# Fitting a helical minibinder to the Abl-1 SH2 domain

How does a small helical protein settle onto a surface where charged arginines lie beside aromatic and aliphatic side chains? Charged groups need partners in exchange for the water they give up, while nonpolar groups favor burial. That was the problem posed by our target, the SH2 domain of tyrosine-protein kinase Abl-1 from Caenorhabditis elegans.

Target sequence: WYHGKISRSDSEAILGSGITGSFLVRESETSIGQYTISVRHDGRVFHYRINVDNTEKMFITQEVKFRTLGELVHHHSVHADGLICLLMYPA

Starting binder: VANSANLSSRDKRDIVRDLKRAVYRILREERDLEDAASAVAVRANLAYAKGGSFMAPSYRRLMYKVNDARTLAELRRDIRRALRRV

The predicted pose of the binder on its target:
């Protein structure tokens, strides 16, 4: 599911043949070190920035923070928690 | 995951208040369009998860503006306007 440094357009093309819950994580091309979740839901692709705090914890919402991308993705595979849907199918 | 029980009038008011409070703070504090748009989308999704059909019209309006905004100024103006109808 980790595609490294790909554009928003490339992520939409990759997910264009997917189904609801098809997702990937990418690195922003313009903001080095920032990660984004791209997920398909009902024929549309949605993009969510992964926030990082001073202690290098990663999160979508401040209420639930993770040490790694893998832990963040695993959590959001079973709890939407601010995403449009679950991260179900790695692209 | 939020409770899916029937919504009281108090529950509806709380969902709206929490959404408005969170979104107004985001618009005031965030200085980057993509960061602000992403944060608003997260809060709209949380409100929709709690409110279901009650929140669906407001959710649709907010997400349209989030996806449409081309500048931070447009996002701030359009989202503030949309929230007044919530």
């Amino acid at each position: 599911w980790y595609h490294g440094k790909i554009s928003r357009s490339d992520s939409e093309a990759i997910l264009g043949s997917g189904i609801t819950g098809s997702f990937l994580v990418r690195e922003s091309e313009t903001s080095i070190g920032q990660y984004t979740i791209s997920v398909r839901h009902d024929g549309r692709v949605f993009h969510y920035r992964i926030n990082v705090d001073n202690t290098e914890k990663m999160f979508i919402t401040q209420e639930v923070k993770f040490r790694t991308l893998g832990e963040l993705v695993h959590h959001h595979s079973v709890h939407a928690d601010g995403l449009i849907c679950l991260l179900m199918y790695p692209a | 995951v939020a409770n899916s029980a029937n919504l009281s009038s108090r529950d509806k008011r709380d969902i709206v208040r929490d959404l408005k409070r969170a979104v107004y703070r985001i618009l005031r504090e965030e200085r980057d369009l993509e960061d602000a748009a992403s944060a608003v989308a997260v809060r709209a999704n949380l409100a929709y998860a709690k409110g279901g059909s009650f929140m669906a019209p407001s959710y649709r309006r907010l997400m349209y503006k989030v996806n449409d905004a081309r500048t931070l100024a447009e996002l701030r103006r359009d989202i503030r306007r949309a929230l007044r109808r919530v």

Every structure and every shift in binding here was computed, not measured. Each variant was built on, and compared with, the best design so far, which we will call the reference.

## 1. Y64R

Tyr64, on the binder's third helix, had no lasting contact with the target. With Y64R, computed binding went up, and this variant became the reference. Arg64 found no steady partner either. Contacts shifted elsewhere, but did not clearly explain the gain.

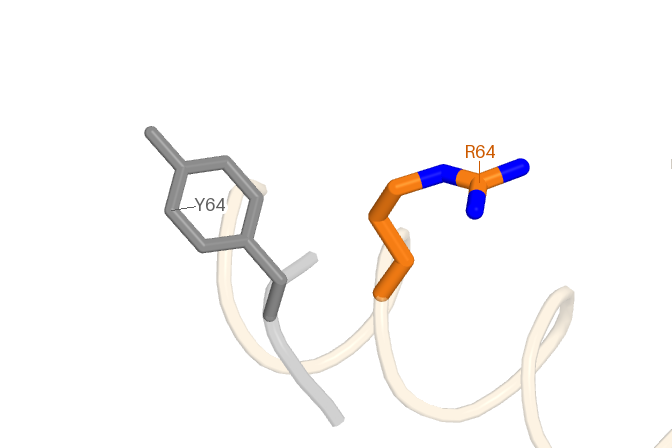
Y64R, with the old side chain gray and the new one orange; target residues, blue in other close-ups, are too distant to appear. Dashes in these pictures mark polar contacts in a single prediction; the description keeps to bonds found in a majority of the models.

## 2. Y24R/N45T

Tyr24, on the binder's first helix, lacked a steady partner, whereas Asn45, on the second, hydrogen-bonded to the backbone of target Gly82. Changing both brought a large predicted loss. The binder could not be placed reliably, and this pair alone could not tell us which change mattered.

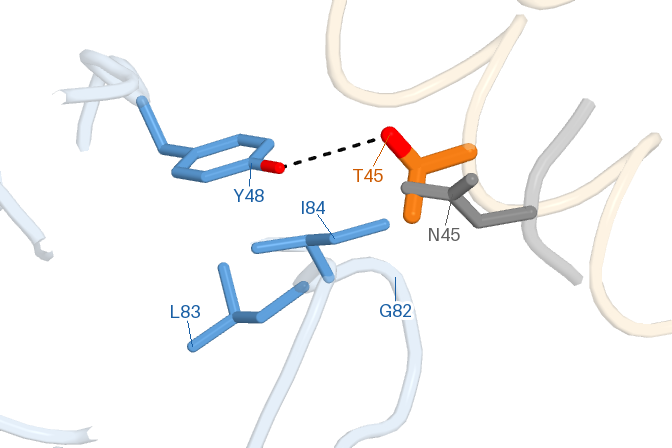
N45T beside target Tyr48, Gly82, Leu83 and Ile84.

## 3. N45T

Here only Asn45, the partner of target Gly82, was replaced. Computed binding fell sharply, again without a dependable pose, so N45T sufficed. Threonine is shorter and lacks the amide, and this reference probably relied on that hydrogen bond.

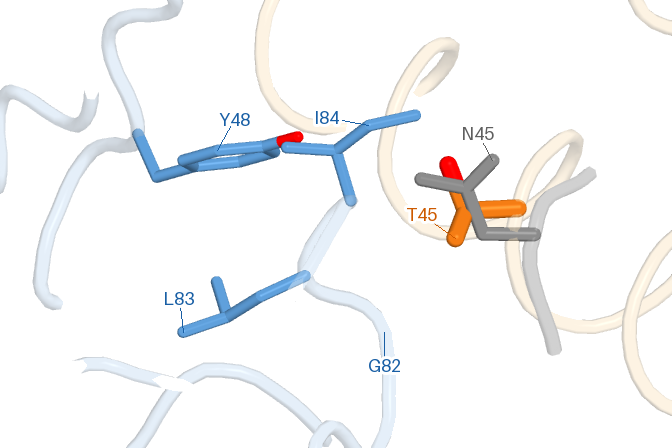
N45T with target Tyr48, Gly82, Leu83 and Ile84.

## 4. E34K/D35E

On the second helix, Glu34 formed a salt bridge with target Arg8, and Asp35 with target Arg49. The predicted loss was large, and the binder's position became uncertain. Lysine near arginine suggests repulsion, although the longer acid at 35 may have contributed.

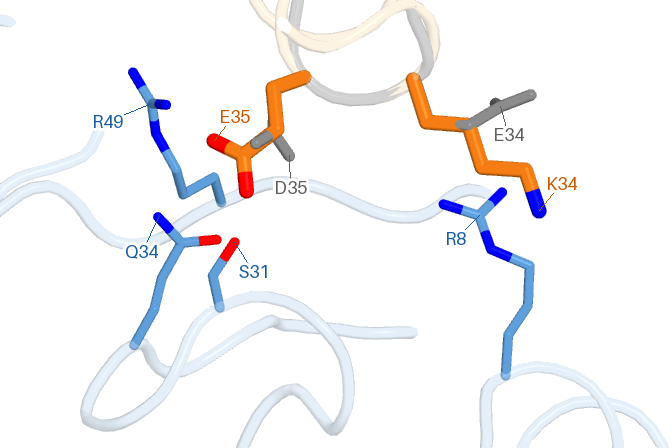
E34K/D35E overlaid on the reference pose, near target Arg8 and Arg49.

## 5. N45T/L46K

Next to Asn45 and its bond to target Gly82, the binder's Leu46 rested against target Thr61, Asp81 and Gly82. Replacing both sent computed binding far down. No convincing complex emerged, but N45T had done that alone, so the lysine's effect remained unknown.

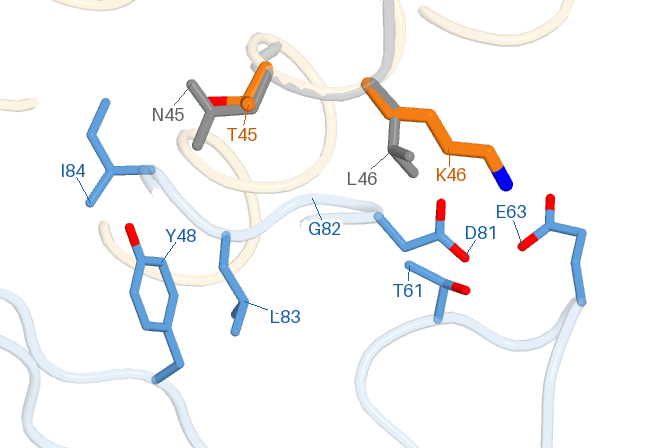
N45T/L46K overlaid on the reference pose, near target Thr61, Asp81 and Gly82.

## 6. L33F/Y59H

Leu33, on the second helix, made no consistent contact, and Tyr59, on the third, only grazed target Ile84. The result was a large predicted gain, and both changes entered the reference.

Phe33 lay against target Arg8, perhaps through attraction between an aromatic face and a positive charge, while His59 still just brushed Ile84. The binder's Glu34 switched from target Arg8 to Arg49, and its Ser38 gained contact with target Tyr48 and a hydrogen bond to the Arg49 backbone. Neither change was tested alone, so the credit belongs to the pair.

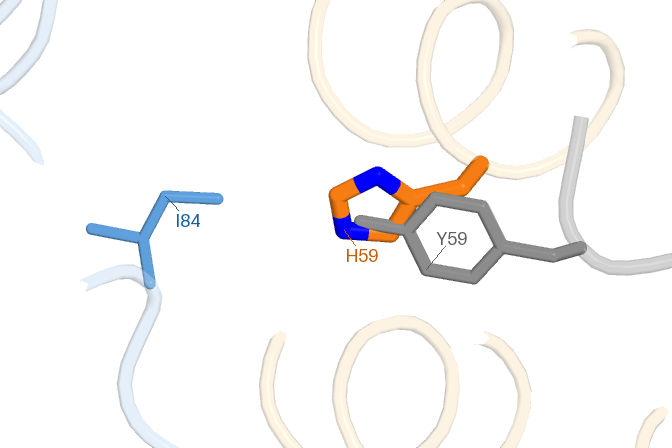
Y59H beside target Ile84.

## 7. S38E/M63F

The binder's Ser38 sat against target Tyr48 and Arg49, bonding to the latter's backbone, and its Met63 touched target Phe46. Computed binding dropped steeply, leaving no trustworthy pose. Either larger side chain might have crowded a close fit.

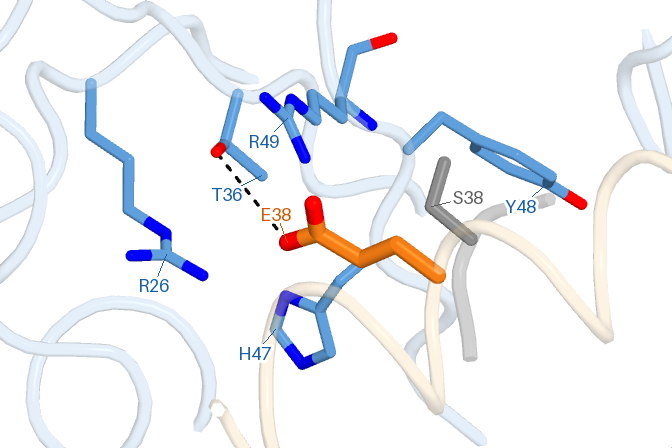
S38E among target Arg26, Thr36, His47, Tyr48 and Arg49.

## 8. V42L/N45L

On the second helix, Val42 touched target Tyr48 and Ile60, while Asn45 hydrogen-bonded to target Tyr48 and Gly82. Two leucines gave a large predicted loss and an unresolved binding mode. Leucine cannot make the amide's hydrogen bonds, and extra bulk at 42 may also have interfered.

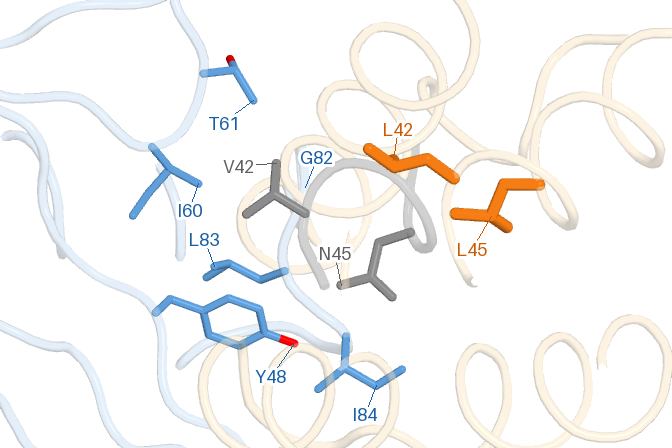
V42L/N45L overlaid on the reference pose, near target Tyr48, Ile60 and Gly82.

## 9. A39K/N45T

Ala39, also on the second helix, had no regular partner, while Asn45 bridged target Tyr48 and the loop from Gly82 to Ile84. Computed binding was about unchanged, and the reference stayed.

Lys39 skimmed target Asn51, and Thr45 kept only its contact with target Gly82. Why was threonine tolerated now? Either the L33F/Y59H background or the new lysine may have compensated for the missing hydrogen bonds.

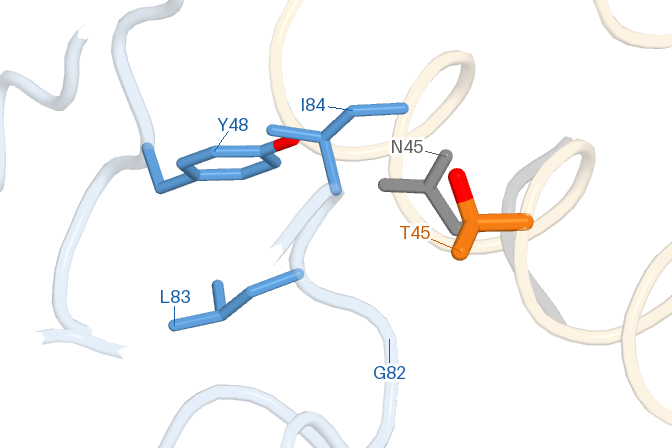
N45T near target Tyr48, Gly82, Leu83 and Ile84.

## 10. E34Q/N67A

The binder's Glu34 paired with target Arg49. Asn67, on the third helix, touched target Arg44 and Phe46 and bonded to the backbone of target Val45. A large predicted loss followed. The new glutamine made only glancing contacts, and Ala67 kept the packing without the hydrogen bond. Either missing polar interaction could have mattered.

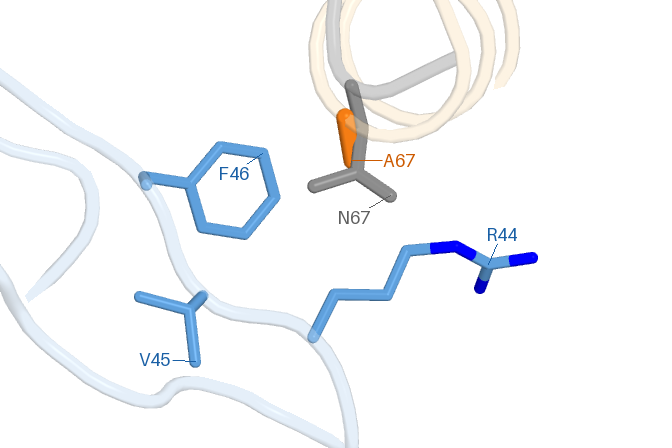
N67A beside target Arg44, Val45 and Phe46.

## 11. D32F/D35T

Asp32, in a binder loop, and nearby Asp35 both formed salt bridges with target Arg49. Without them, computed binding went far down. Phe32 found no stable contact, Thr35 scarcely reached Arg49, and the binder's Asn67 lost its bond to target Val45. Removing two acids plausibly left the arginine's charge poorly balanced.

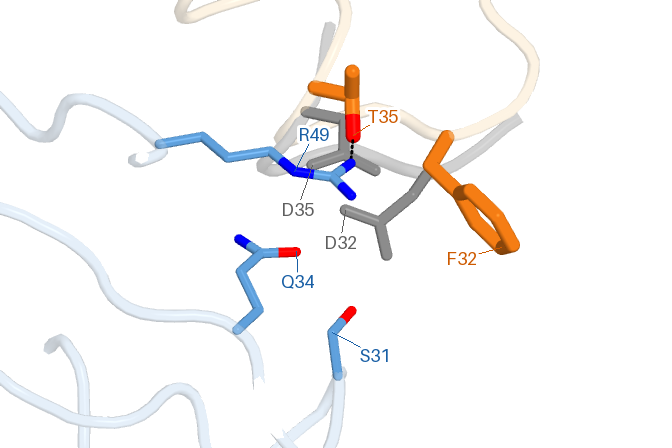
D32F/D35T near target Ser31, Gln34 and Arg49.

## 12. D35L

This variant replaced only Asp35, one of the acids paired with target Arg49. Computed binding held level, and the change was not kept. Leu35 leaned on Arg49, suggesting that packing could replace this salt bridge while neighboring acids remained.

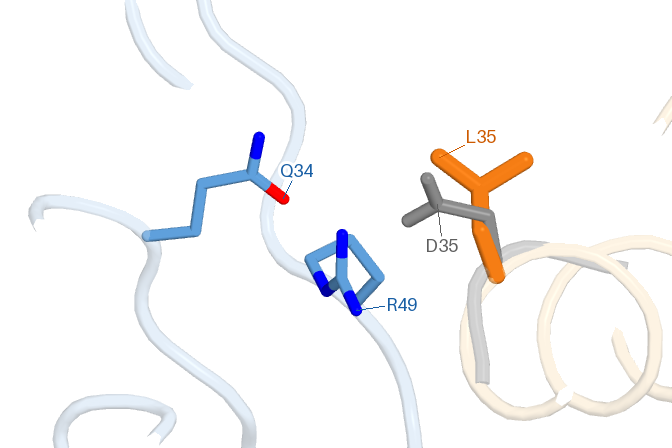
D35L beside target Gln34 and Arg49.

## 13. D35W/A41N

Asp35, paired with target Arg49, changed together with Ala41, which lay against target Tyr48. The predicted loss was large, despite added contacts. Trp35 spread over target Gln34, Arg49 and Asn51, and Asn41 hydrogen-bonded to target Tyr48. Those contacts did not explain the loss, though bulk at either position might have.

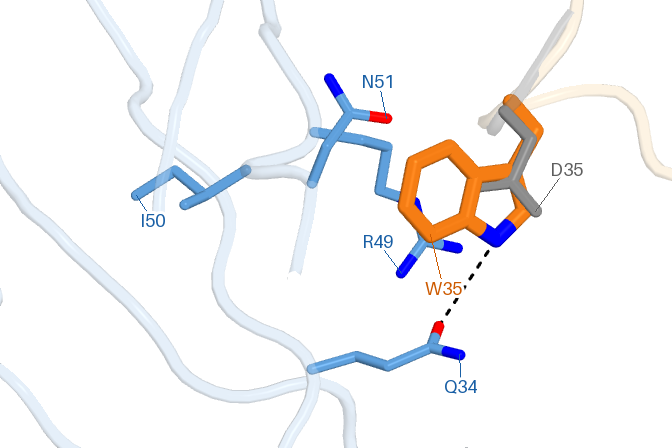
D35W among target Gln34, Arg49, Ile50 and Asn51.

## 14. E34D/N45I

In the reference, Glu34 reached target Arg49, and Asn45 bonded to target Tyr48 and Gly82. Computed binding fell heavily with this pair, and no reliable arrangement was found. The shorter acid may have lacked reach, or isoleucine may have fitted poorly in the amide's place.

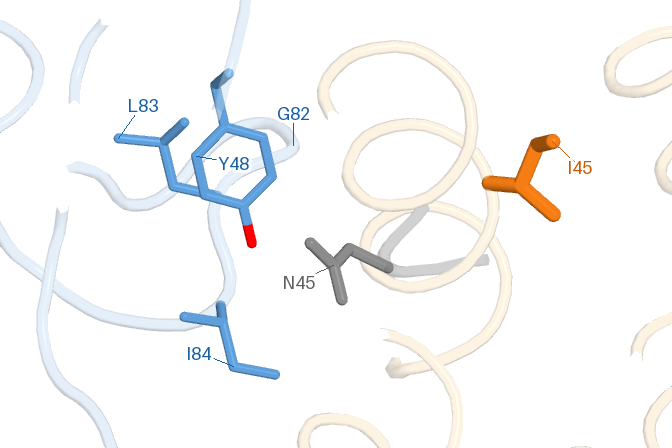
N45I overlaid on the reference pose, near target Tyr48, Gly82, Leu83 and Ile84.

## 15. L46F

The binder's Leu46 contacted target Thr61 and Gly82. Phenylalanine brought no clear predicted gain or loss, so leucine stayed. The ring kept both contacts and added target Asp81, suggesting spare room but little reward for filling it.

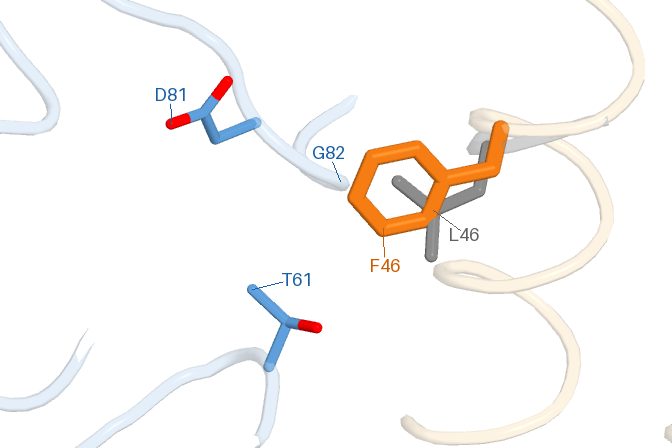
L46F beside target Thr61, Asp81 and Gly82.

## 16. E34Q

Here Glu34, salt-bridged to target Arg49, was changed alone. This produced a large predicted loss. The glutamine hydrogen-bonded to target Arg8, but could form no salt bridge. Because the two side chains are so similar in size, charge was the likely difference, and this change could account for the loss in variant 10.

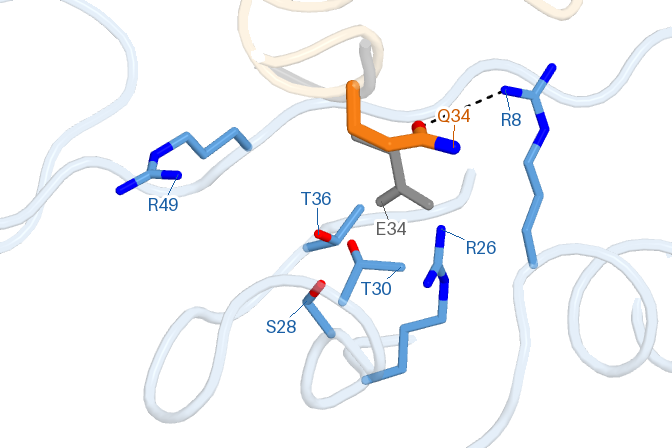
E34Q with nearby target residues, including Arg8, Arg26 and Arg49.

## 17. D35Y

Tyrosine took the place of Asp35, the partner of target Arg49. Computed binding went down, although Tyr35 lay along Arg49 and hydrogen-bonded to target Asn51. Since leucine had been tolerated, the bulky ring seemed a likelier cause than lost charge alone.

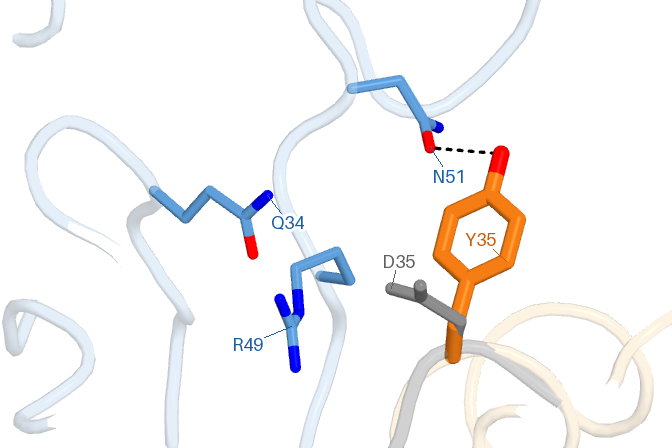
D35Y beside target Gln34, Arg49 and Asn51.

## 18. P57A/N67S

On the third helix, Pro57 had no persistent contact, while Asn67 touched target Arg44 and Phe46 and bonded to target Val45. Computed binding rose, and the pair joined the reference.

Ala57 remained without a partner, and Ser67 kept the packing but lost the hydrogen bond. Elsewhere, the binder's Arg64 met target Arg44, its Arg70 paired with target Glu12, and its Glu34 moved from target Arg49 to Arg8. Alanine's preference for helices or serine's smaller size may have let the binder settle differently; the two were not separated.

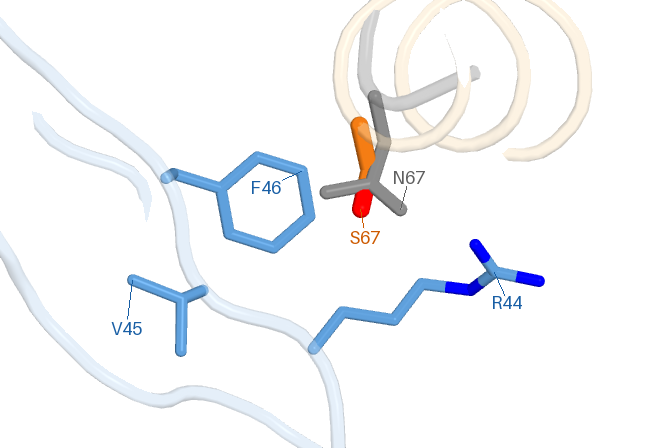
N67S beside target Arg44, Val45 and Phe46.

## What this target wants

Variant 18 was the best overall, carrying L33F/P57A/Y59H/Y64R/N67S, with a large predicted gain over the start and a confidently modelled interface.

Final binder: VANSANLSSRDKRDIVRDLKRAVYRILREERDFEDAASAVAVRANLAYAKGGSFMAASHRRLMRKVSDARTLAELRRDIRRALRRV

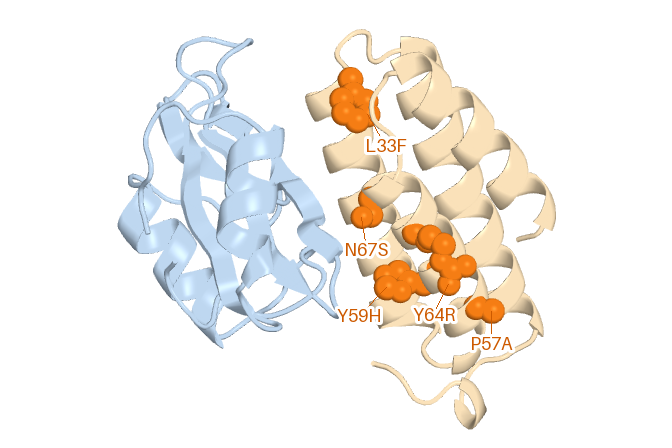
The final complex, with the target pale blue, the binder pale orange and side chains that differ from the start as orange spheres.

The predictions favored a second helix that met the target's arginines with glutamate at 34, finally paired with Arg8 and Arg26, and aspartate or leucine at 35 against Arg49. The binder's Phe33, introduced alongside His59, also lay against Arg8. Its compact Ser38, Ala41 and Val42 fitted against target Tyr48, with Asn45 bonding to target Tyr48 and Gly82, and leucine or phenylalanine serving at 46. On the third helix, Met63 and Ser67 covered target Phe46, while nearby Asp68 and Arg70 paired with target Arg44 and Glu12, respectively.

The predictions disfavored removing the charge at binder position 34, placing large aromatics at 35 and, in most settings, replacing Asn45. They also argued against losing the acids at 32 and 35 together or enlarging 38, 41 or 42, though that evidence came only from paired changes.